# Side-chain swaps in a minibinder against a Bacillales acetyltransferase

The surface covered by the binder was a largely helical patch near the N-terminus of an acetyltransferase from Bacillales. It was rich in leucine and aromatic side chains, interspersed with lysine and arginine. The binder was a 94-residue miniprotein with four helices.

Target sequence: MMKKKFLYELYLSIFNHLFNHLPSYTFRHFLYKRVGKMKIGNKTNIQMGMKIYKPWGIEVGRNTVINNNVVLDGRGKLLIGDNVNISPYVKIYTAEHDVNGSLFDYVEAMVRIEDYAWVSTGSIVLPGVTIGKGAVVASGAVVSKDVDPFTIVGGVPAKKIGTRSTNLNYSLNYRKYFH

Starting binder: EDEDEEEPLGFIEKIYKAFLEIFPDGNDDDDGLDEFADAIFEAFKELAKKAGDPEDLEELEEYRESYSPEEFREILKQFIKIIQAEEKRYGLPQ

Computed backbone of the complex, before any changes:
């Protein structure tokens, strides 16, 4: 019998060093859905270069775009809604070690990214955060606290810098070949 | 032990067992690579049939037909390198 740790590490290594760089958009979708057991809604697009942890802990809604070189972490459960844009190089973590834990305790905390949220290039979302409906995370921000619906946040740590229109009627549903 | 991971780990265990059977000495000649490709795609087809989505089988066939045998062998060599690297990290026989 194979040790579960070896099989899990092999599984992740194959996803993060081979599957994520295959240029076929539809085949990558099959791999994430059927081999990864990731729940992926219709017309959602996952571009090349994604790094993933525990894909069966990840759910992504419909018409959502996961751009290139994103990190998605399902260890603490990750729920991404409909019509969400996750821009390139965004990192979303749902697990961490408690720096105040006497035993360097491992903790998991769900991240929820609600419908129409826009998480901009290079930002980092930390465990336990909810990014509200229609919220915008500006490029390079580090989000350590919940973001209210239709709120624009930026900076390190991210703070409110504005608001967004509540009239959001668009659909994000496209594919990029070889990306 | 987490039952949510049973099917993903079962898939990779099946592939690793096929690797051990086809490449007992680590040689990756073309016949072995083609046999490994067949084993992997049969495992993919099993997942597709279990899911019951007819587009999955069509996508698998289209993907398989989109590359030459030589191109697939190169992908499979990368697959084998990943397996061997993980074996080495865990102190398993090469």
């Amino acid at each position: 019998m194979m040790k579960k740790k070896f099989l899990y590490e092999l599984y992740l290594s194959i996803f993060n060093h081979l599957f994520n760089h295959l240029p076929s958009y539809t085949f990558r979708h099959f791999l994430y859905k059927r081999v990864g057991k990731m729940k992926i809604g219709n017309k959602t697009n996952i571009q090349m270069g994604m790094k993933i942890y525990k894909p069966w802990g990840i759910e992504v809604g419909r018409n959502t775009v996961i751009n290139n070189n994103v990190v998605l972490d399902g260890r603490g459960k990750l729920l991404i809604g409909d019509n969400v844009n996750i821009s390139p190089y965004v990192k979303i973590y749902t697990a961490e070690h408690d720096v105040n834990g006497s035993l360097f305790d491992y903790v998991e905390a769900m991240v929820r990214i609600e419908d129409y949220a826009w998480v901009s290039t290079g930002s980092i979302v930390l465990p336990g955060v909810t990014i509200g409906k229609g919220a915008v995370v500006a490029s390079g921000a580090v989000v350590s606290k919940d973001v209210d619906p239709f709120t624009i946040v930026g900076g390190v740590p991210a703070k409110k810098i504005g608001t967004r229109s509540t009239n959001l009627n668009y659909s994000l549903n496209y594919r990029k070949y070889f990306h | 032990e987490d039952e949510d991971e049973e099917e993903p780990l079962g898939f990779i265990e099946k592939i690793y067992k096929a690797f051990l059977e086809i490449f007992p000495d680590g040689n990756d000649d073309d016949d072995g690579l083609d046999e490994f490709a067949d084993a992997i795609f049969e495992a993919f087809k099993e997942l597709a049939k279990k899911a019951g989505d007819p587009e999955d089988l069509e996508e698998l066939e289209e993907y398989r037909e989109s590359y030459s045998p030589e191109e697939f062998r190169e992908i499979l060599k990368q697959f084998i390198k990943i397996i061997q690297a993980e074996e080495k990290r865990y102190g398993l026989p090469q």

Every verdict on binding was computed from predicted structures, and nothing was measured. Each round made one swap in the baseline, meaning the best design up to that point.

## Round 1: Arg89 to Lys

Arg89, in the binder's fourth helix, had no consistent contact with the target. In a word, the predicted effect of lysine was neutral. It also stayed clear of the target and kept the positive charge, which probably left little to distinguish them. The starting design remained the baseline.

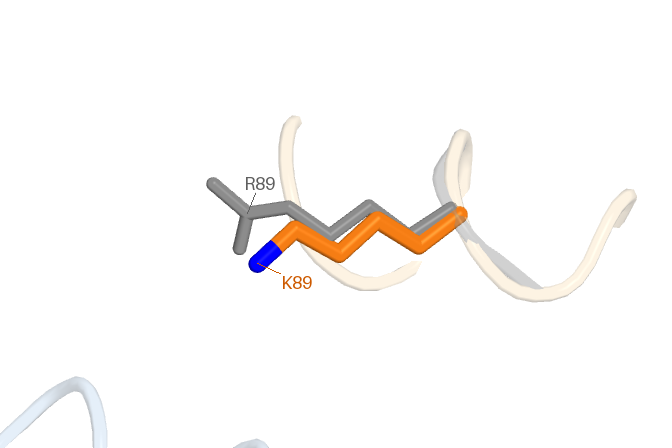
Arg89 to Lys, with the old side chain gray and the new one orange; target residues, blue in close-ups, are too distant to appear here. Throughout, dashed lines are the polar contacts of just the one model drawn; the description keeps to bonds found in a majority of the models.

## Round 2: Glu1 to Met

Glu1, at the binder's N-terminal tip, had no regular target partner. The methionine variant's predicted affinity was similar to the baseline's. The hydrophobic side chain found no partner either and was not kept.

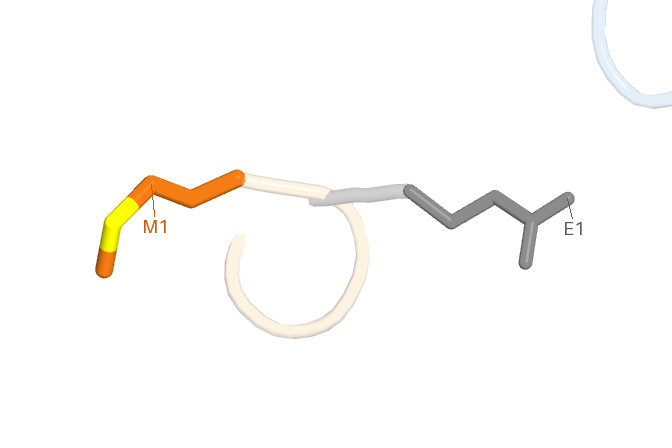
Glu1 to Met, with the old binder overlaid on the new pose and no target residue near enough to draw.

## Round 3: Asp4 to Val

Asp4, early in the binder's first helix, grazed target Trp56. Computed against the baseline, valine came out flat for binding. It made no lasting target contact, suggesting that the brush with Trp56 was worth little. Aspartate stayed.

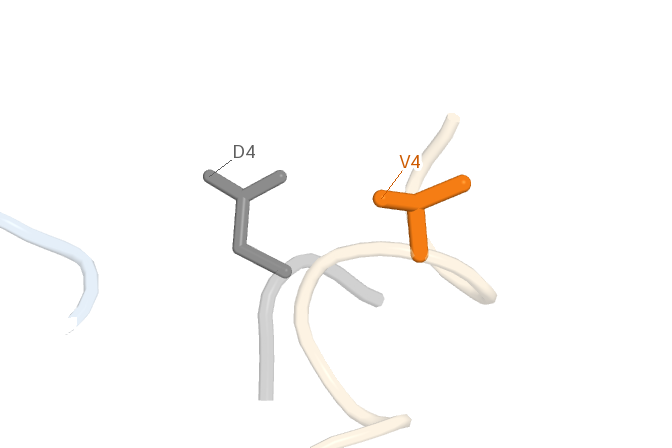
Asp4 to Val, with the old binder superimposed on the new pose and no target residue within drawing range.

## Round 4: Asp53 to Glu

Asp53, in the loop between the binder's second and third helices, formed a salt bridge with target Arg34. The one-word summary of the prediction for glutamate was neutral. Longer by a methylene, it only skimmed Arg34. The bridge seemed dispensable, perhaps because binder Asp56 also paired with that arginine. The swap was dropped.

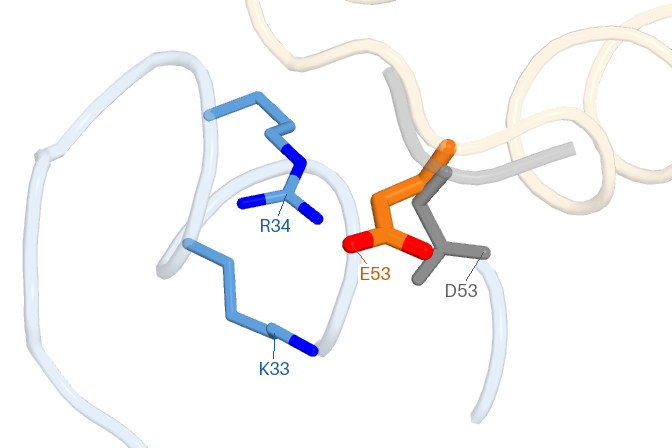
Asp53 to Glu, beside target Lys33 and Arg34.

## Round 5: Asp4 to Asn

Binder Asp4, lightly touching target Trp56, became its uncharged amide counterpart. Modelled affinity for this variant was about level with the baseline. Asparagine kept the light touch, and binder Glu5 gained a salt bridge to target Lys4 without evident benefit. The baseline stood.

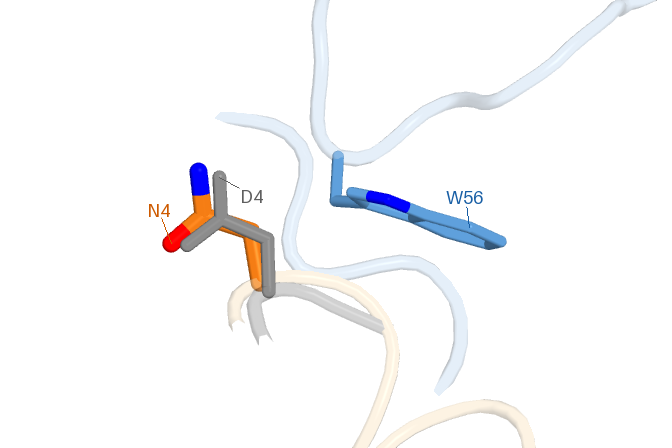
Asp4 to Asn, beside target Trp56.

## Round 6: Ile12 to Arg

Ile12, in the binder's first helix, rested against target Leu10 and Tyr11. Set against the baseline, the computed outcome for arginine was strongly negative for binding. The binder could not be placed reliably, so no new contacts could be read. The likely cause was a long, charged side chain forced against a hydrophobic patch, where it would lose water without gaining a countercharge. Isoleucine was retained.

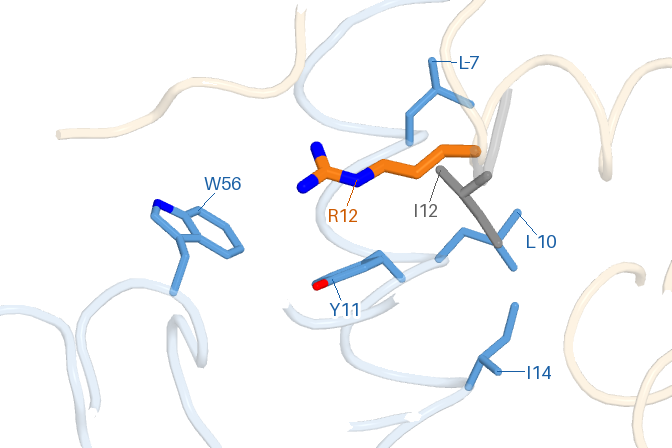
Ile12 to Arg, with target Leu7, Leu10, Tyr11, Ile14 and Trp56.

## Round 7: Glu59 to Asp

Glu59, in the binder's third helix, made glancing contact with target Thr26 and Phe30. Neutral was the word for aspartate's predicted effect. The shorter acid settled against Thr26, apparently too small a change to matter, and it was not adopted.

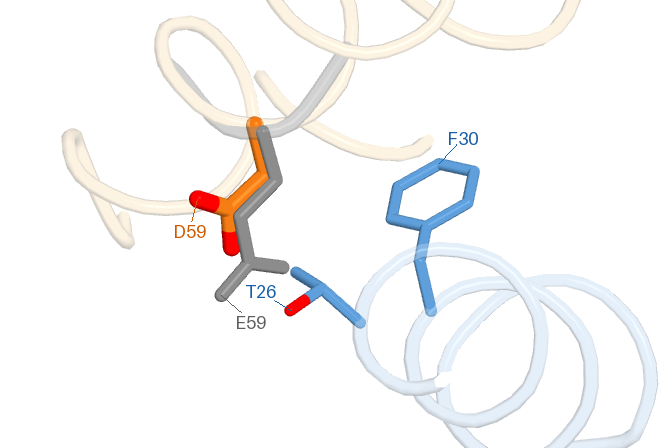
Glu59 to Asp, near target Thr26 and Phe30.

## Round 8: Glu1 to Tyr

Binder Glu1, which lacked a stable partner, was exchanged for an aromatic residue. This variant's expected affinity was close to the baseline's. Tyrosine merely brushed target Lys4, plausibly because a chain end does little to hold a ring in place. Glutamate stayed.

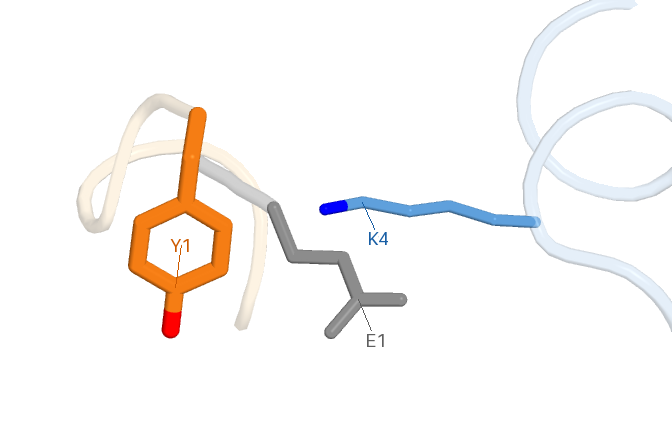
Glu1 to Tyr, near target Lys4.

## Round 9: Asp4 to Thr

Threonine replaced binder Asp4, at the fringe of target Trp56. The computed comparison with the baseline was flat for binding. Threonine held no steady contact and was set aside. With valine, asparagine and threonine all tolerated, this position appeared to contribute little in the starting design.

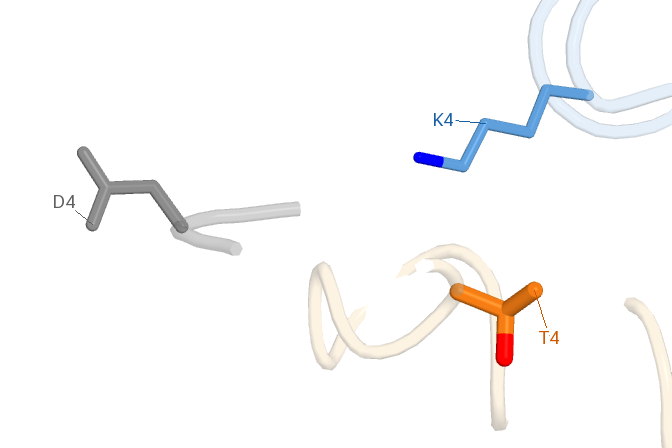
Asp4 to Thr, with target Lys4 and the old binder overlaid on the new pose.

## Round 10: Asp56 to Glu

Asp56, in the binder's third helix, lay against target Phe30 and Arg34 and formed a salt bridge with the latter. Put in a word, the prediction for glutamate was neutral. It preserved those contacts, while binder Asp53 lost its bridge to Arg34 and binder Glu5 gained one to target Lys4. Either acid seemed able to serve the arginine, and the baseline was unchanged.

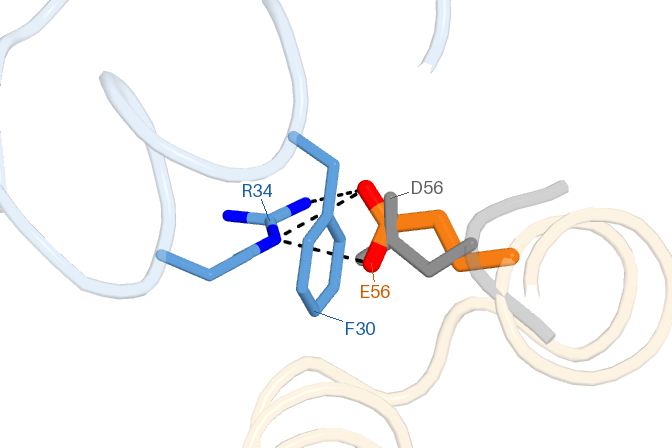
Asp56 to Glu, with target Phe30 and Arg34.

## Round 11: Leu60 to Val

Leu60, in the binder's third helix, sat against the rings of target Phe27 and Phe30. The valine variant's predicted affinity was higher than the baseline's, and the swap was carried forward.

Valine kept only the Phe30 contact. Its binder neighbor Glu59 now leaned on target Phe27 and hydrogen-bonded to that residue's backbone and to target Thr26. Binder Asp53 lost its bridge to target Arg34. The smaller side chain may have let Glu59 reach the start of this target helix, where free backbone amides would suit a carboxylate.

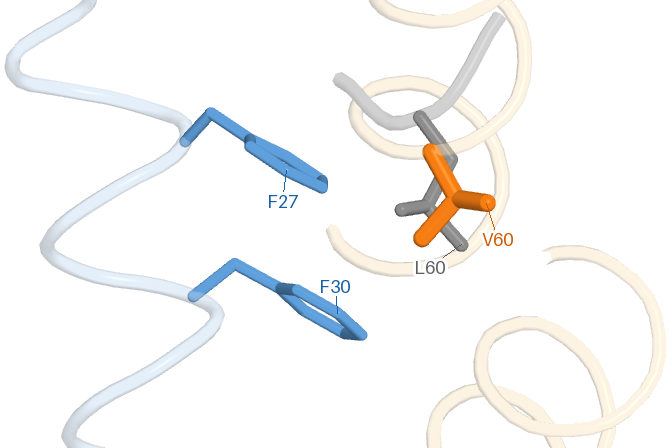
Leu60 to Val, with target Phe27 and Phe30.

## Round 12: Tyr90 to Phe

Tyr90, in the binder's fourth helix, lay across target Lys5, Phe6 and Glu9. Computed against the Val60 baseline, phenylalanine left binding flat. It touched the same residues, implying that the ring mattered more than the hydroxyl. Tyrosine stayed.

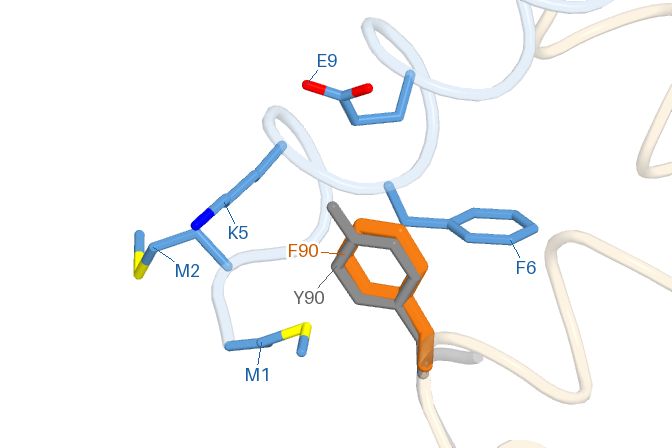
Tyr90 to Phe, with target Met1, Met2, Lys5, Phe6 and Glu9.

## Round 13: Pro8 to Val

Pro8, in the binder's first helix, nestled against target Tyr11 and Trp56. In a word, the prediction for valine was better, and it joined Val60 in the baseline.

Valine kept both aromatic contacts and also reached target Gly36 and Lys37. Binder Asp4 came to rest on target Lys37 and Trp56, and binder Glu13 on target Met2. In exchange, Glu13 lost a salt bridge to target Lys3, and binder Ile12 lost contact with target Leu7 and Ile14. The branched side chain may have fitted this patch more fully. Replacing proline also restores a backbone amide, which could have helped reseat the helix.

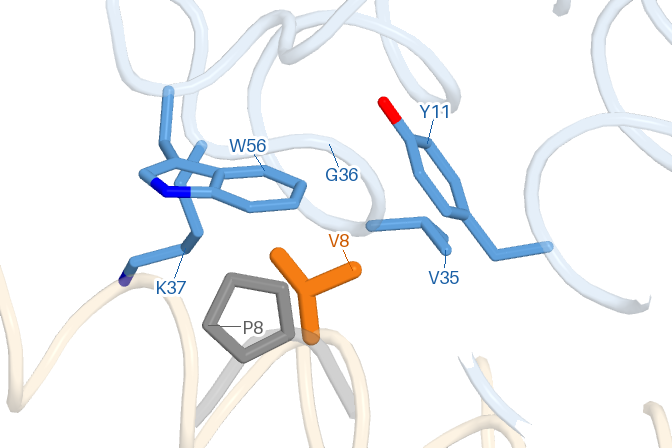
Pro8 to Val, with target Tyr11, Val35, Gly36, Lys37 and Trp56.

## Round 14: Arg89 to Lys

In this baseline, binder Arg89 just reached target Ser13. The lysine variant had much the same modelled affinity. It gave up that marginal contact, which probably contributed little, and was not kept.

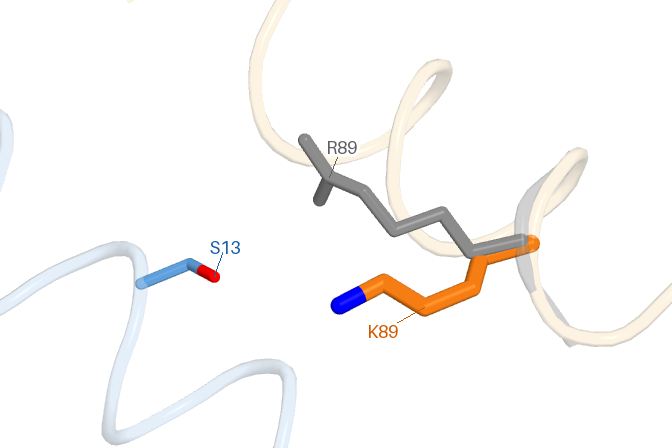
Arg89 to Lys, near target Ser13.

## Round 15: Ile12 to Thr

Binder Ile12 still rested on target Leu10 and Tyr11. Relative to the baseline, the computed outcome for threonine was flat for binding. It held both contacts, and binder Phe44 gained one with target Phe19. Threonine is compact, uncharged and beta-branched like isoleucine, so arginine's trouble likely came from charge or length, with modest polarity being acceptable. Isoleucine remained.

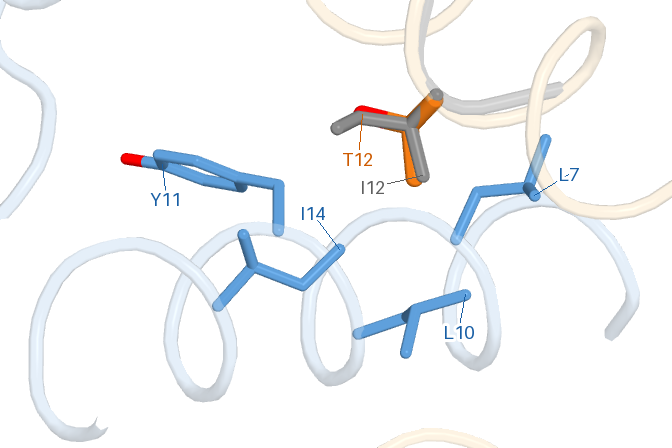
Ile12 to Thr, with target Leu7, Leu10, Tyr11 and Ile14.

## Round 16: Ile83 to Val

Ile83, in the binder's fourth helix, pressed on target Leu10. The prediction for valine was best summed up as neutral. It still reached Leu10, suggesting that the extra carbon was unnecessary. Binder Tyr90 traded a contact with target Lys3 for one with target Glu9. The swap was not adopted.

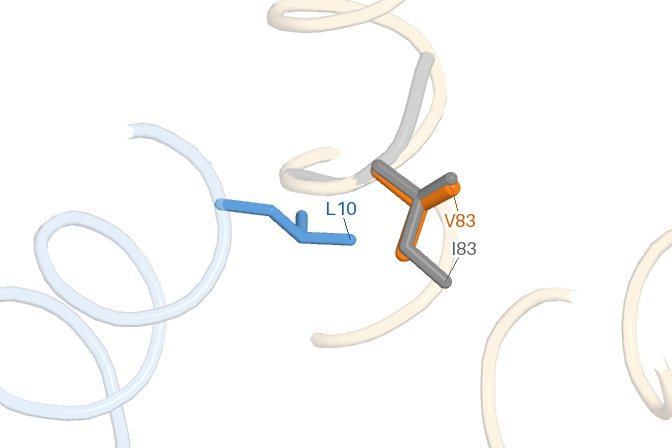
Ile83 to Val, beside target Leu10.

## The resulting design

The best design carried Leu60 to Val and Pro8 to Val. It was predicted to bind better than the start, with a confidently modelled interface.

Final binder: EDEDEEEVLGFIEKIYKAFLEIFPDGNDDDDGLDEFADAIFEAFKELAKKAGDPEDLEEVEEYRESYSPEEFREILKQFIKIIQAEEKRYGLPQ

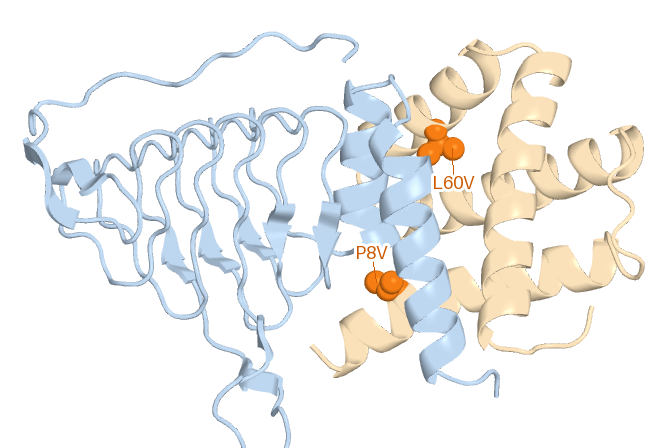
The whole final complex, with the target pale blue, the binder pale orange and the changed side chains, Val8 and Val60, as orange spheres.

## What this target wants from a binder

The predictions favored a broad hydrophobic face. Binder Val8, Leu9, Ile12 and Tyr16 covered the target's first helix from Phe6 to Tyr11, while binder Phe79, Ile82, Ile83 and Tyr90 extended the coverage along it. Binder Phe44, Val60 and Tyr63 met the patch around target Phe27 and Phe30. Many of these positions were never varied, so their roles rest on modelled contacts alone.

Valine was preferred over proline at binder position 8 and over leucine at 60. Isoleucine or threonine served at 12, isoleucine or valine at 83, and tyrosine or phenylalanine at 90.

Acidic binder residues lined this face: Glu7 paired with target Lys37, either acid at 56 with target Arg34, and Glu59 and Glu86 hydrogen-bonded to target Thr26 and Ser13, respectively. The swaps tried at binder positions 1, 4, 53 and 89 made little predicted difference. The clearest thing the predictions advised against was a long, charged side chain such as arginine at position 12, facing target Leu10 and Tyr11.